Client: The target is dynein light chain Tctex-type 1 from Colpodellida: MTASFSSLKEPTNRIVKQTLDSVLGNVSYSPKEVQNWVDTVSQAILDKMQDLSDGFKYVVTATILQRSNAGFHLSTTCYWDYNHDGSVTFRWENKSMHAIVTVLGIAI

The starting minibinder is: QRRARVVITINIGDRPSVTVVVQIRGRRMRQTLTPEYASDDPDPAEAEAERREAFRNFGRSVKIYDPPR

Predicted starting complex, target first:
Amino acid sequence: MTASFSSLKEPTNRIVKQTLDSVLGNVSYSPKEVQNWVDTVSQAILDKMQDLSDGFKYVVTATILQRSNAGFHLSTTCYWDYNHDGSVTFRWENKSMHAIVTVLGIAI
Amino acid sequence: QRRARVVITINIGDRPSVTVVVQIRGRRMRQTLTPEYASDDPDPAEAEAERREAFRNFGRSVKIYDPPR
Repeated sequence: MTASFSSLKEPTNRIVKQTLDSVLGNVSYSPKEVQNWVDTVSQAILDKMQDLSDGFKYVVTATILQRSNAGFHLSTTCYWDYNHDGSVTFRWENKSMHAIVTVLGIAI
Repeated sequence: QRRARVVITINIGDRPSVTVVVQIRGRRMRQTLTPEYASDDPDPAEAEAERREAFRNFGRSVKIYDPPR
């Protein structure tokens, strides 16, 4: 397999954005629901990535936290096969919460 | 064949943070989320309390597709 994750980055961004918009777009932060939301979002994205390409192993991380007056800083470091592996990180928000999703693709 | 490992670390001390380390097939990703100390907070003590509460009640999920069928 000689596929590179770089070719999947644009469709991955679309999948992530559309999934977050669909699950979270019309709700306000709820501590009772937040774990269900991250599980739903991450599983839906994982499923759609497998439909997109079977040439990769995938890791999907999703984080949702309540929006506050303070901001937050996200840092990411990776050690991987730079020719074939890759990742997409998408930061999403509405009035009440932030969501951060990363999809890591590891070429088979 | 390497085993996948996921470590999630949450700090709720002086400097709250959430760190995820994913290690799979010799690859590693580390991702850290920390509060930004905003200079325009109208009430610094209240803003700090809100940051700590947000990091106490966050939702987090990691899903892995490792073996092909």

Consultant: Every structure here is computed, and every verdict on binding comes from scoring those models, not from measurement.

Client: The first candidate is R30P/A54G. Binder R30 pairs backbones with target T77, and A54 grazes target L65 and Q66. What happens?

Consultant: Predicted affinity falls, and the model cannot place the binder reliably. Proline lacks the backbone NH used in strand pairing, and glycine tends to loosen a helix, so either could be responsible.

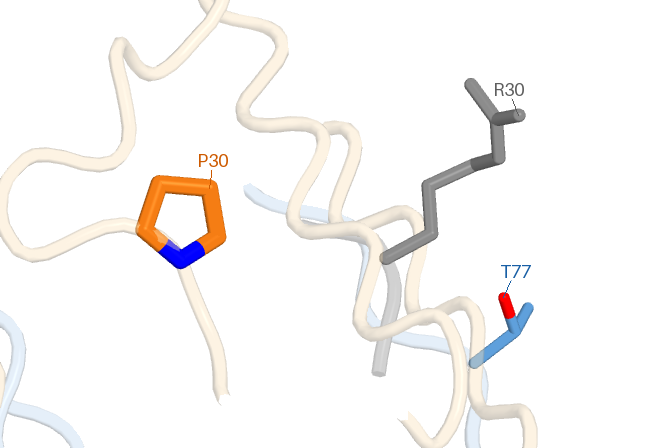
R30P near target T77, overlaid on the earlier pose, with old side chains gray, new ones orange and target residues blue. Only one of the repeated predictions is pictured each time, with dashes for its possible hydrogen bonds; only those that persist from model to model count as bonds in the text.

Client: What about I24E/E50K? I24 rests against target I106, and E50 hydrogen-bonds to target N69.

Consultant: Predicted affinity decreases, with no trustworthy pose. A charge beside greasy I106 is a plausible cost, though the reversal at 50 may contribute.

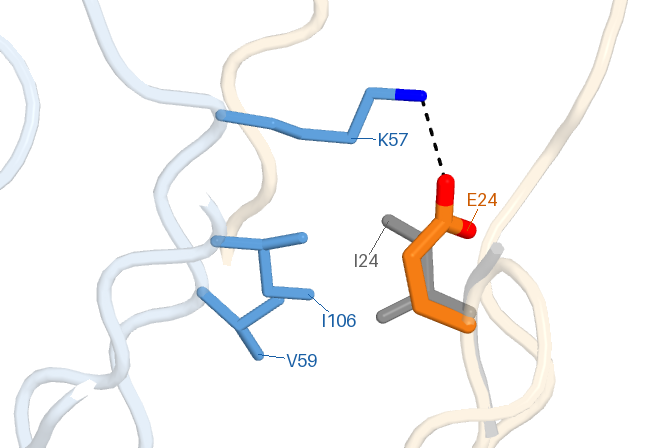
I24E with target K57, V59 and I106.

Client: And R28K/T34K? These strand residues pair backbones with target Y79 and H73, respectively.

Consultant: Predicted affinity is essentially unchanged. Both pairings survive, probably because lysine offers the same backbone groups. The starting sequence remains the best design so far.

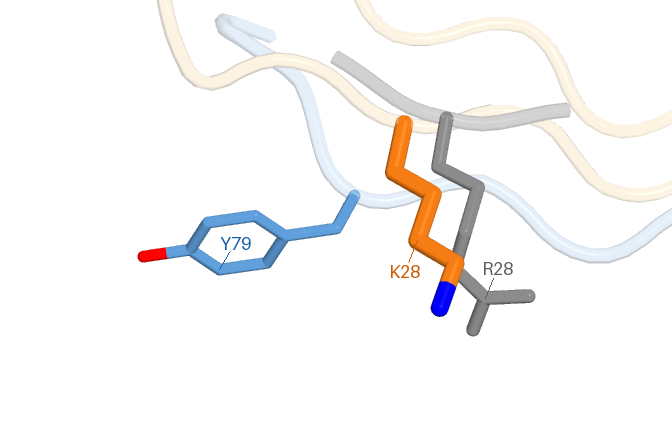
R28K beside target Y79.

Client: Next is I24E/R28N/M29L/E36K. I24 and R28 meet target I106 and Y79; M29 lies against target T76, C78, T102 and L104; E36 pairs with target G71 and touches F72.

Consultant: This is a predicted loss, and the binder's placement is uncertain. I24E has now appeared in two losing candidates, which makes it suspect, but never alone.

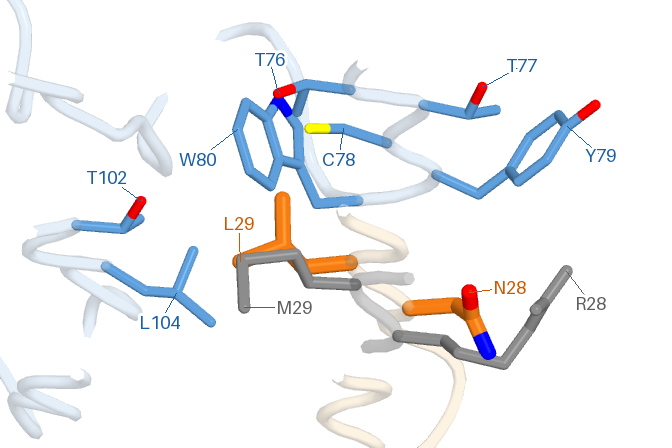
M29L and R28N among target T76, C78, Y79 and L104.

Client: How does Q31L/R60T fare? Q31 touches target L74 and hydrogen-bonds to T76 and T102. R60 bonds to target Q35 and T63.

Consultant: It is level by the score and is not kept. L31 still touches L74 but cannot make the side-chain hydrogen bonds, while T60 keeps both bonds. A new salt bridge from binder K63 to target D39 may help compensate.

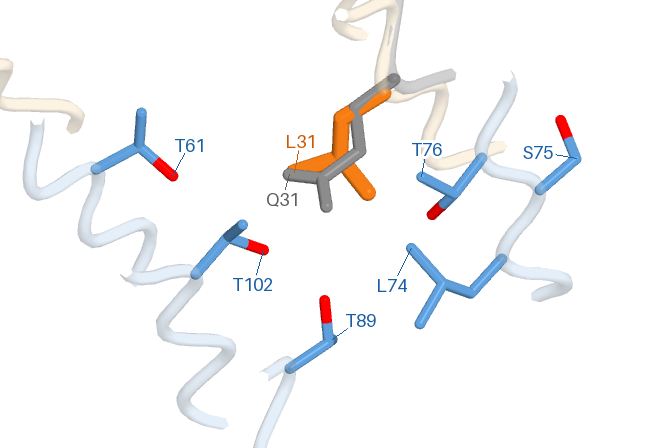
Q31L near target L74, T76 and T102.

Client: Consider R28E/M29K/Q31K/L33R. R28 pairs with target Y79, M29 and Q31 cover the target sheet around T76, and L33 contacts target F72, L74 and I100.

Consultant: Predicted affinity falls sharply, leaving no dependable pose. Positions 29, 31 and 33 face a largely uncharged surface, where burying positive charges is probably costly.

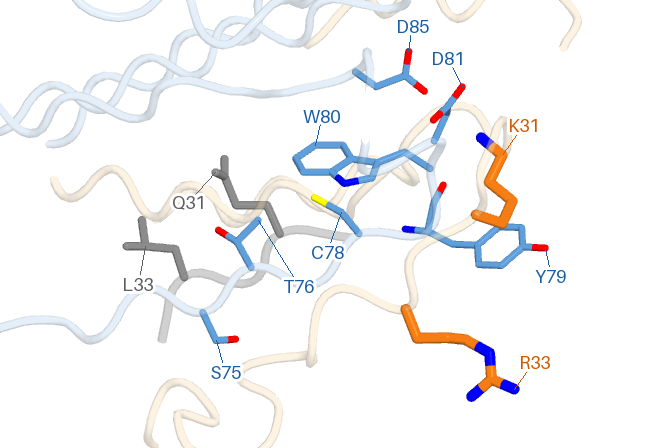
Q31K and L33R overlaid on the earlier pose, with target S75, T76 and C78.

Client: What of M29Q/Q31R/E36Q/D66E? M29 and Q31 sit on that same sheet, E36 pairs with target G71, and D66 brushes target K57.

Consultant: A large predicted loss, again without a credible pose. The conservative swaps at 36 and 66 seem less likely culprits than added polarity at 29 and charge at 31.

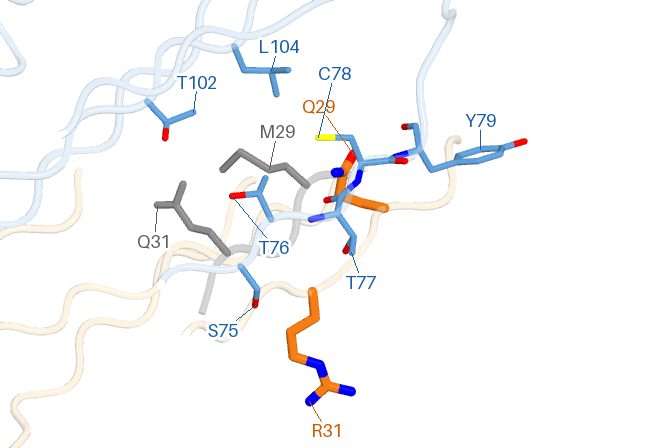
M29Q and Q31R overlaid on the earlier pose, near target T76, C78, T102 and L104.

Client: Now F58M/V62P/Y65F/D66K. F58 touches target L65, V62 touches target T61, and D66 brushes target K57. Y65 pairs with target Y58 and lies against L46 and Q50.

Consultant: It is predicted to weaken binding greatly, and no pose is convincing. Proline may distort the approach to the binder's last strand, and K66 could repel target K57, but their effects cannot be separated.

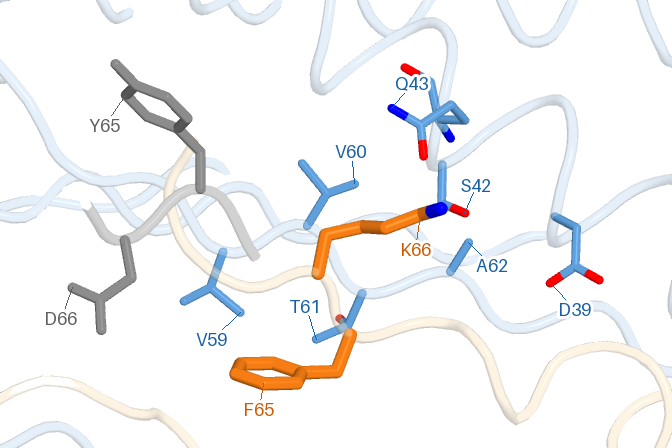
Y65F and D66K overlaid on the earlier pose, with target D39, S42, Q43 and V60.

Client: And R25D/P35I? R25 lies against target K57, positive beside positive, while P35 skims target G71 and F72.

Consultant: Predicted affinity rises greatly, making this the best design so far. D25 forms a salt bridge with K57, apparently turning repulsion into attraction. I35 makes only light contacts, now including target L65 and A70, but replacing proline may regularize the strand. Either swap could carry the gain.

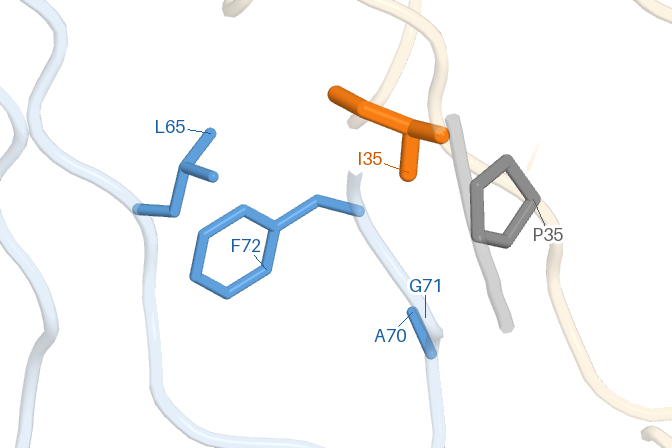
P35I near target L65, A70, G71 and F72.

Client: On that design, what does T34P/E50Q do? T34 pairs backbones with target H73, and E50 now only grazes target Q66.

Consultant: Predicted affinity decreases steeply. P34 touches H73 but loses the backbone hydrogen bond, and Q50 has no consistent partner. Lysine preserved that pairing, so proline's missing NH is the likely problem.

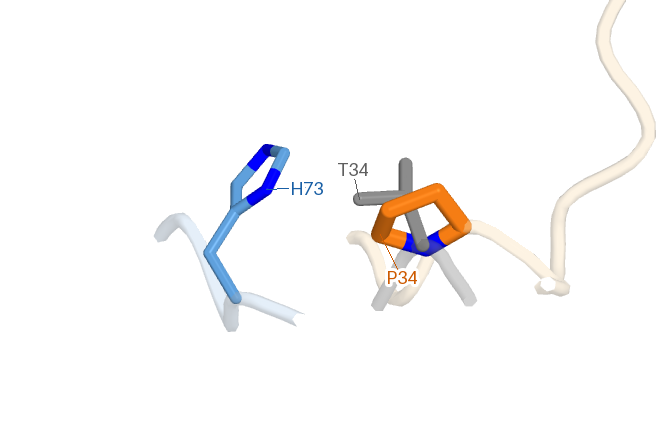
T34P beside target H73.

Client: Then R28I/Y37L? R28 pairs with target Y79, and Y37 leans on target A70.

Consultant: This candidate is superior by the score and becomes the best design so far. I28 keeps the pairing, L37 hardly reaches A70, and binder A38 picks up target N69. Isoleucine suits strands, but the contacts do not really explain the gain.

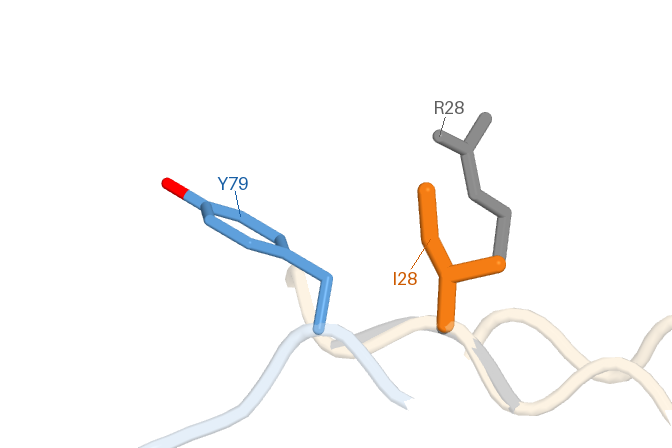
R28I beside target Y79.

Client: What about R30S/E53R/R56L/K63R? R30 pairs with target T77, E53 skims target Q35, and R56 has no regular partner. K63 bridges to target D39, pairs with V60, and touches S42, Q43 and L46.

Consultant: Predicted affinity increases, so all four swaps carry forward. S30 keeps its pairing, and L56 brushes Q35. R53 hydrogen-bonds to target Y29 and touches P31, while R63 retains lysine's contacts and adds a hydrogen bond to Q43. The arginines' reach plausibly helps, though neither is tested alone.

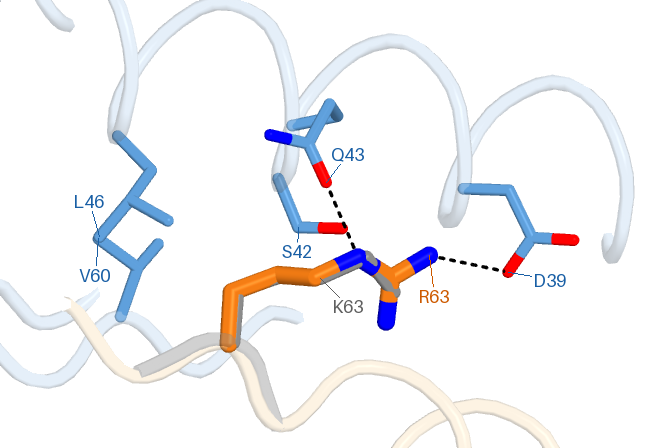
K63R with target D39, S42, Q43, L46 and V60.

Client: Next, D25N/R27H/T34V/E50N. D25 bridges to target K57. R27 bridges to target D85, bonds to A107's backbone and touches W80 and I106. T34 pairs with target H73, and E50 now bonds to target Y29 and Q66.

Consultant: It is inferior by the score. V34 still pairs and H27 still touches W80 and I106, but both salt bridges disappear, along with the bonds to A107 and Y29. Losing those polar links probably accounts for the drop.

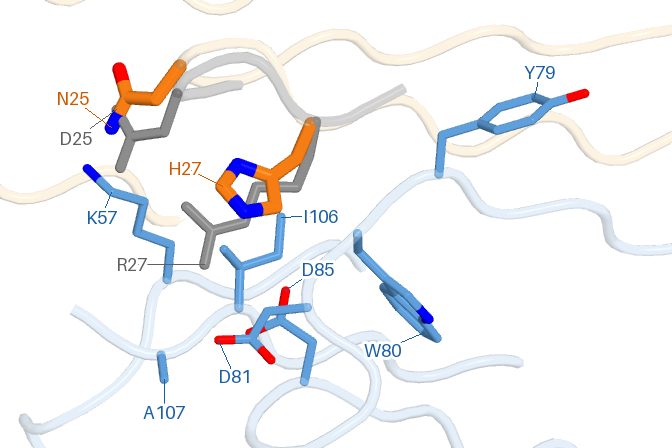
R27H and D25N near target K57, W80, D85 and I106.

Client: How about A54G/R69Y? A54 now touches target L65 and hydrogen-bonds through its backbone to T63. R69 rests on target I108.

Consultant: The predicted loss is large. Neither new residue holds a lasting contact, and binder M29 loses target W80 and I106. Glycine removes the methyl group against L65 and may destabilize the helix, but R69Y could share the blame.

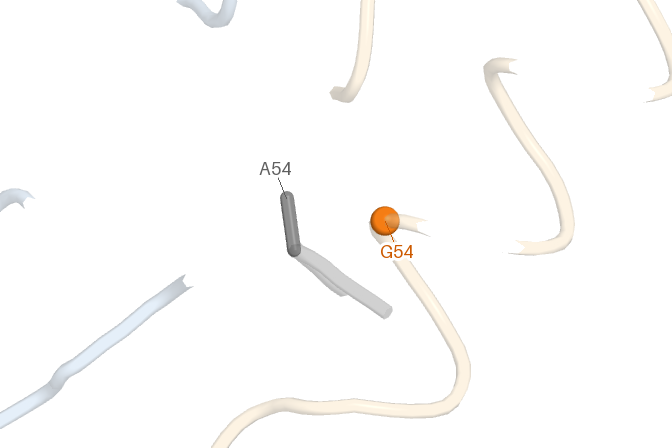
A54G, with the old binder overlaid on the new pose and no target residue near enough to draw.

Client: And E36G/A38L? E36 pairs backbones with target G71, and A38 touches target N69.

Consultant: Predicted affinity holds steady, so neither swap is adopted. G36 keeps the pairing, suggesting that the side chain matters little there. L38 also reaches target A70, without a net benefit.

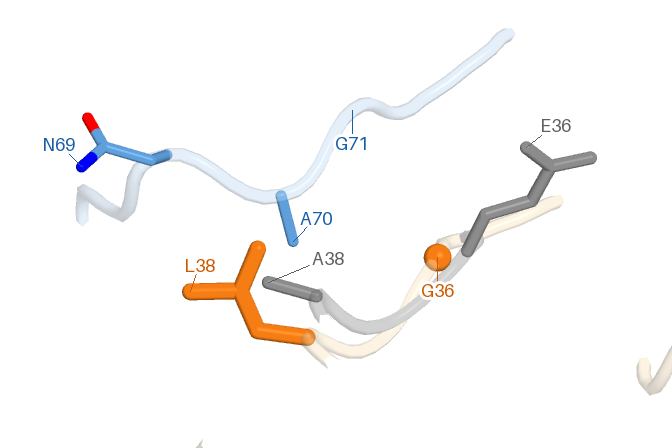
A38L and E36G near target N69, A70 and G71.

Client: What does I28V/S30E/A38P/F58W do? I28 and S30 pair with target Y79 and T77, A38 touches target N69, and F58 nestles against target T61, T63 and L74.

Consultant: It is predicted to weaken binding substantially. Both pairings persist and P38 adds target A70, but W58 trades phenylalanine's partners for target L65. Tryptophan may be too bulky for that site, although the other swaps could contribute.

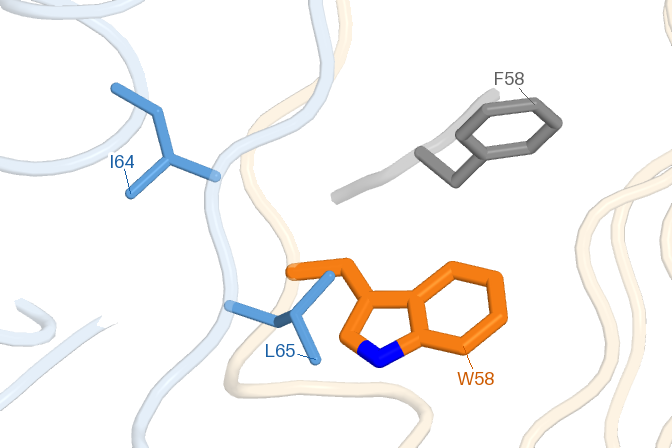
F58W near target I64 and L65, with the old binder overlaid on the new pose.

Client: Which design is best overall?

Consultant: The one carrying R25D/R28I/R30S/P35I/Y37L/E53R/R56L/K63R, with a confidently modelled interface and far higher predicted affinity than the start: QRRARVVITINIGDRPSVTVVVQIDGRIMSQTLTIELASDDPDPAEAEAERRRAFLNFGRSVRIYDPPR

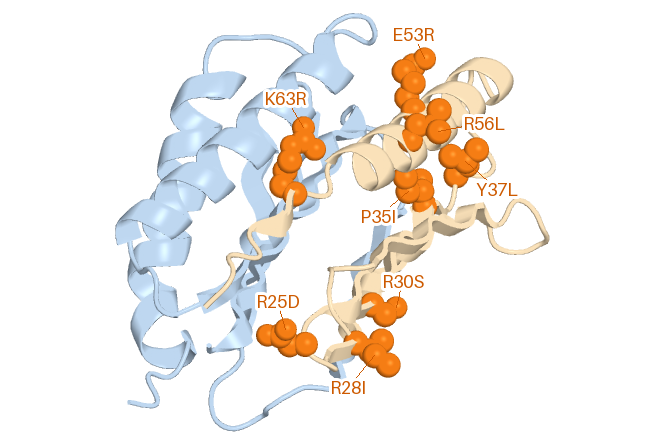
The final complex, with the target pale blue, the binder pale orange and side chains that differ from the start as orange spheres.

Client: So what does this target want from a binder?

Consultant: The predictions favor backbone pairing along two target strands: binder 28, 30, 32, 34 and 36 with target Y79, T77, S75, H73 and G71, and binder 63 and 65 with target V60 and Y58. Several of these positions accept varied side chains, but proline at 30 or 34 is best avoided.

Over the target's sheet, they favor uncharged side chains: isoleucine at binder 24, methionine at 29, glutamine or leucine at 31, leucine at 33, isoleucine at 35, alanine at 54 and phenylalanine at 58. Around that core, they favor matched polar partners: an acid at 25 for target K57, arginine at 27 for target D85, arginine at 63 for target D39 and Q43, and E50 and R53 for target Y29.

The predictions argue against buried charge, positive residues beside target K57, glycine at 54 and extra bulk at 58. Since every candidate combines swaps, these preferences for individual positions remain inferences.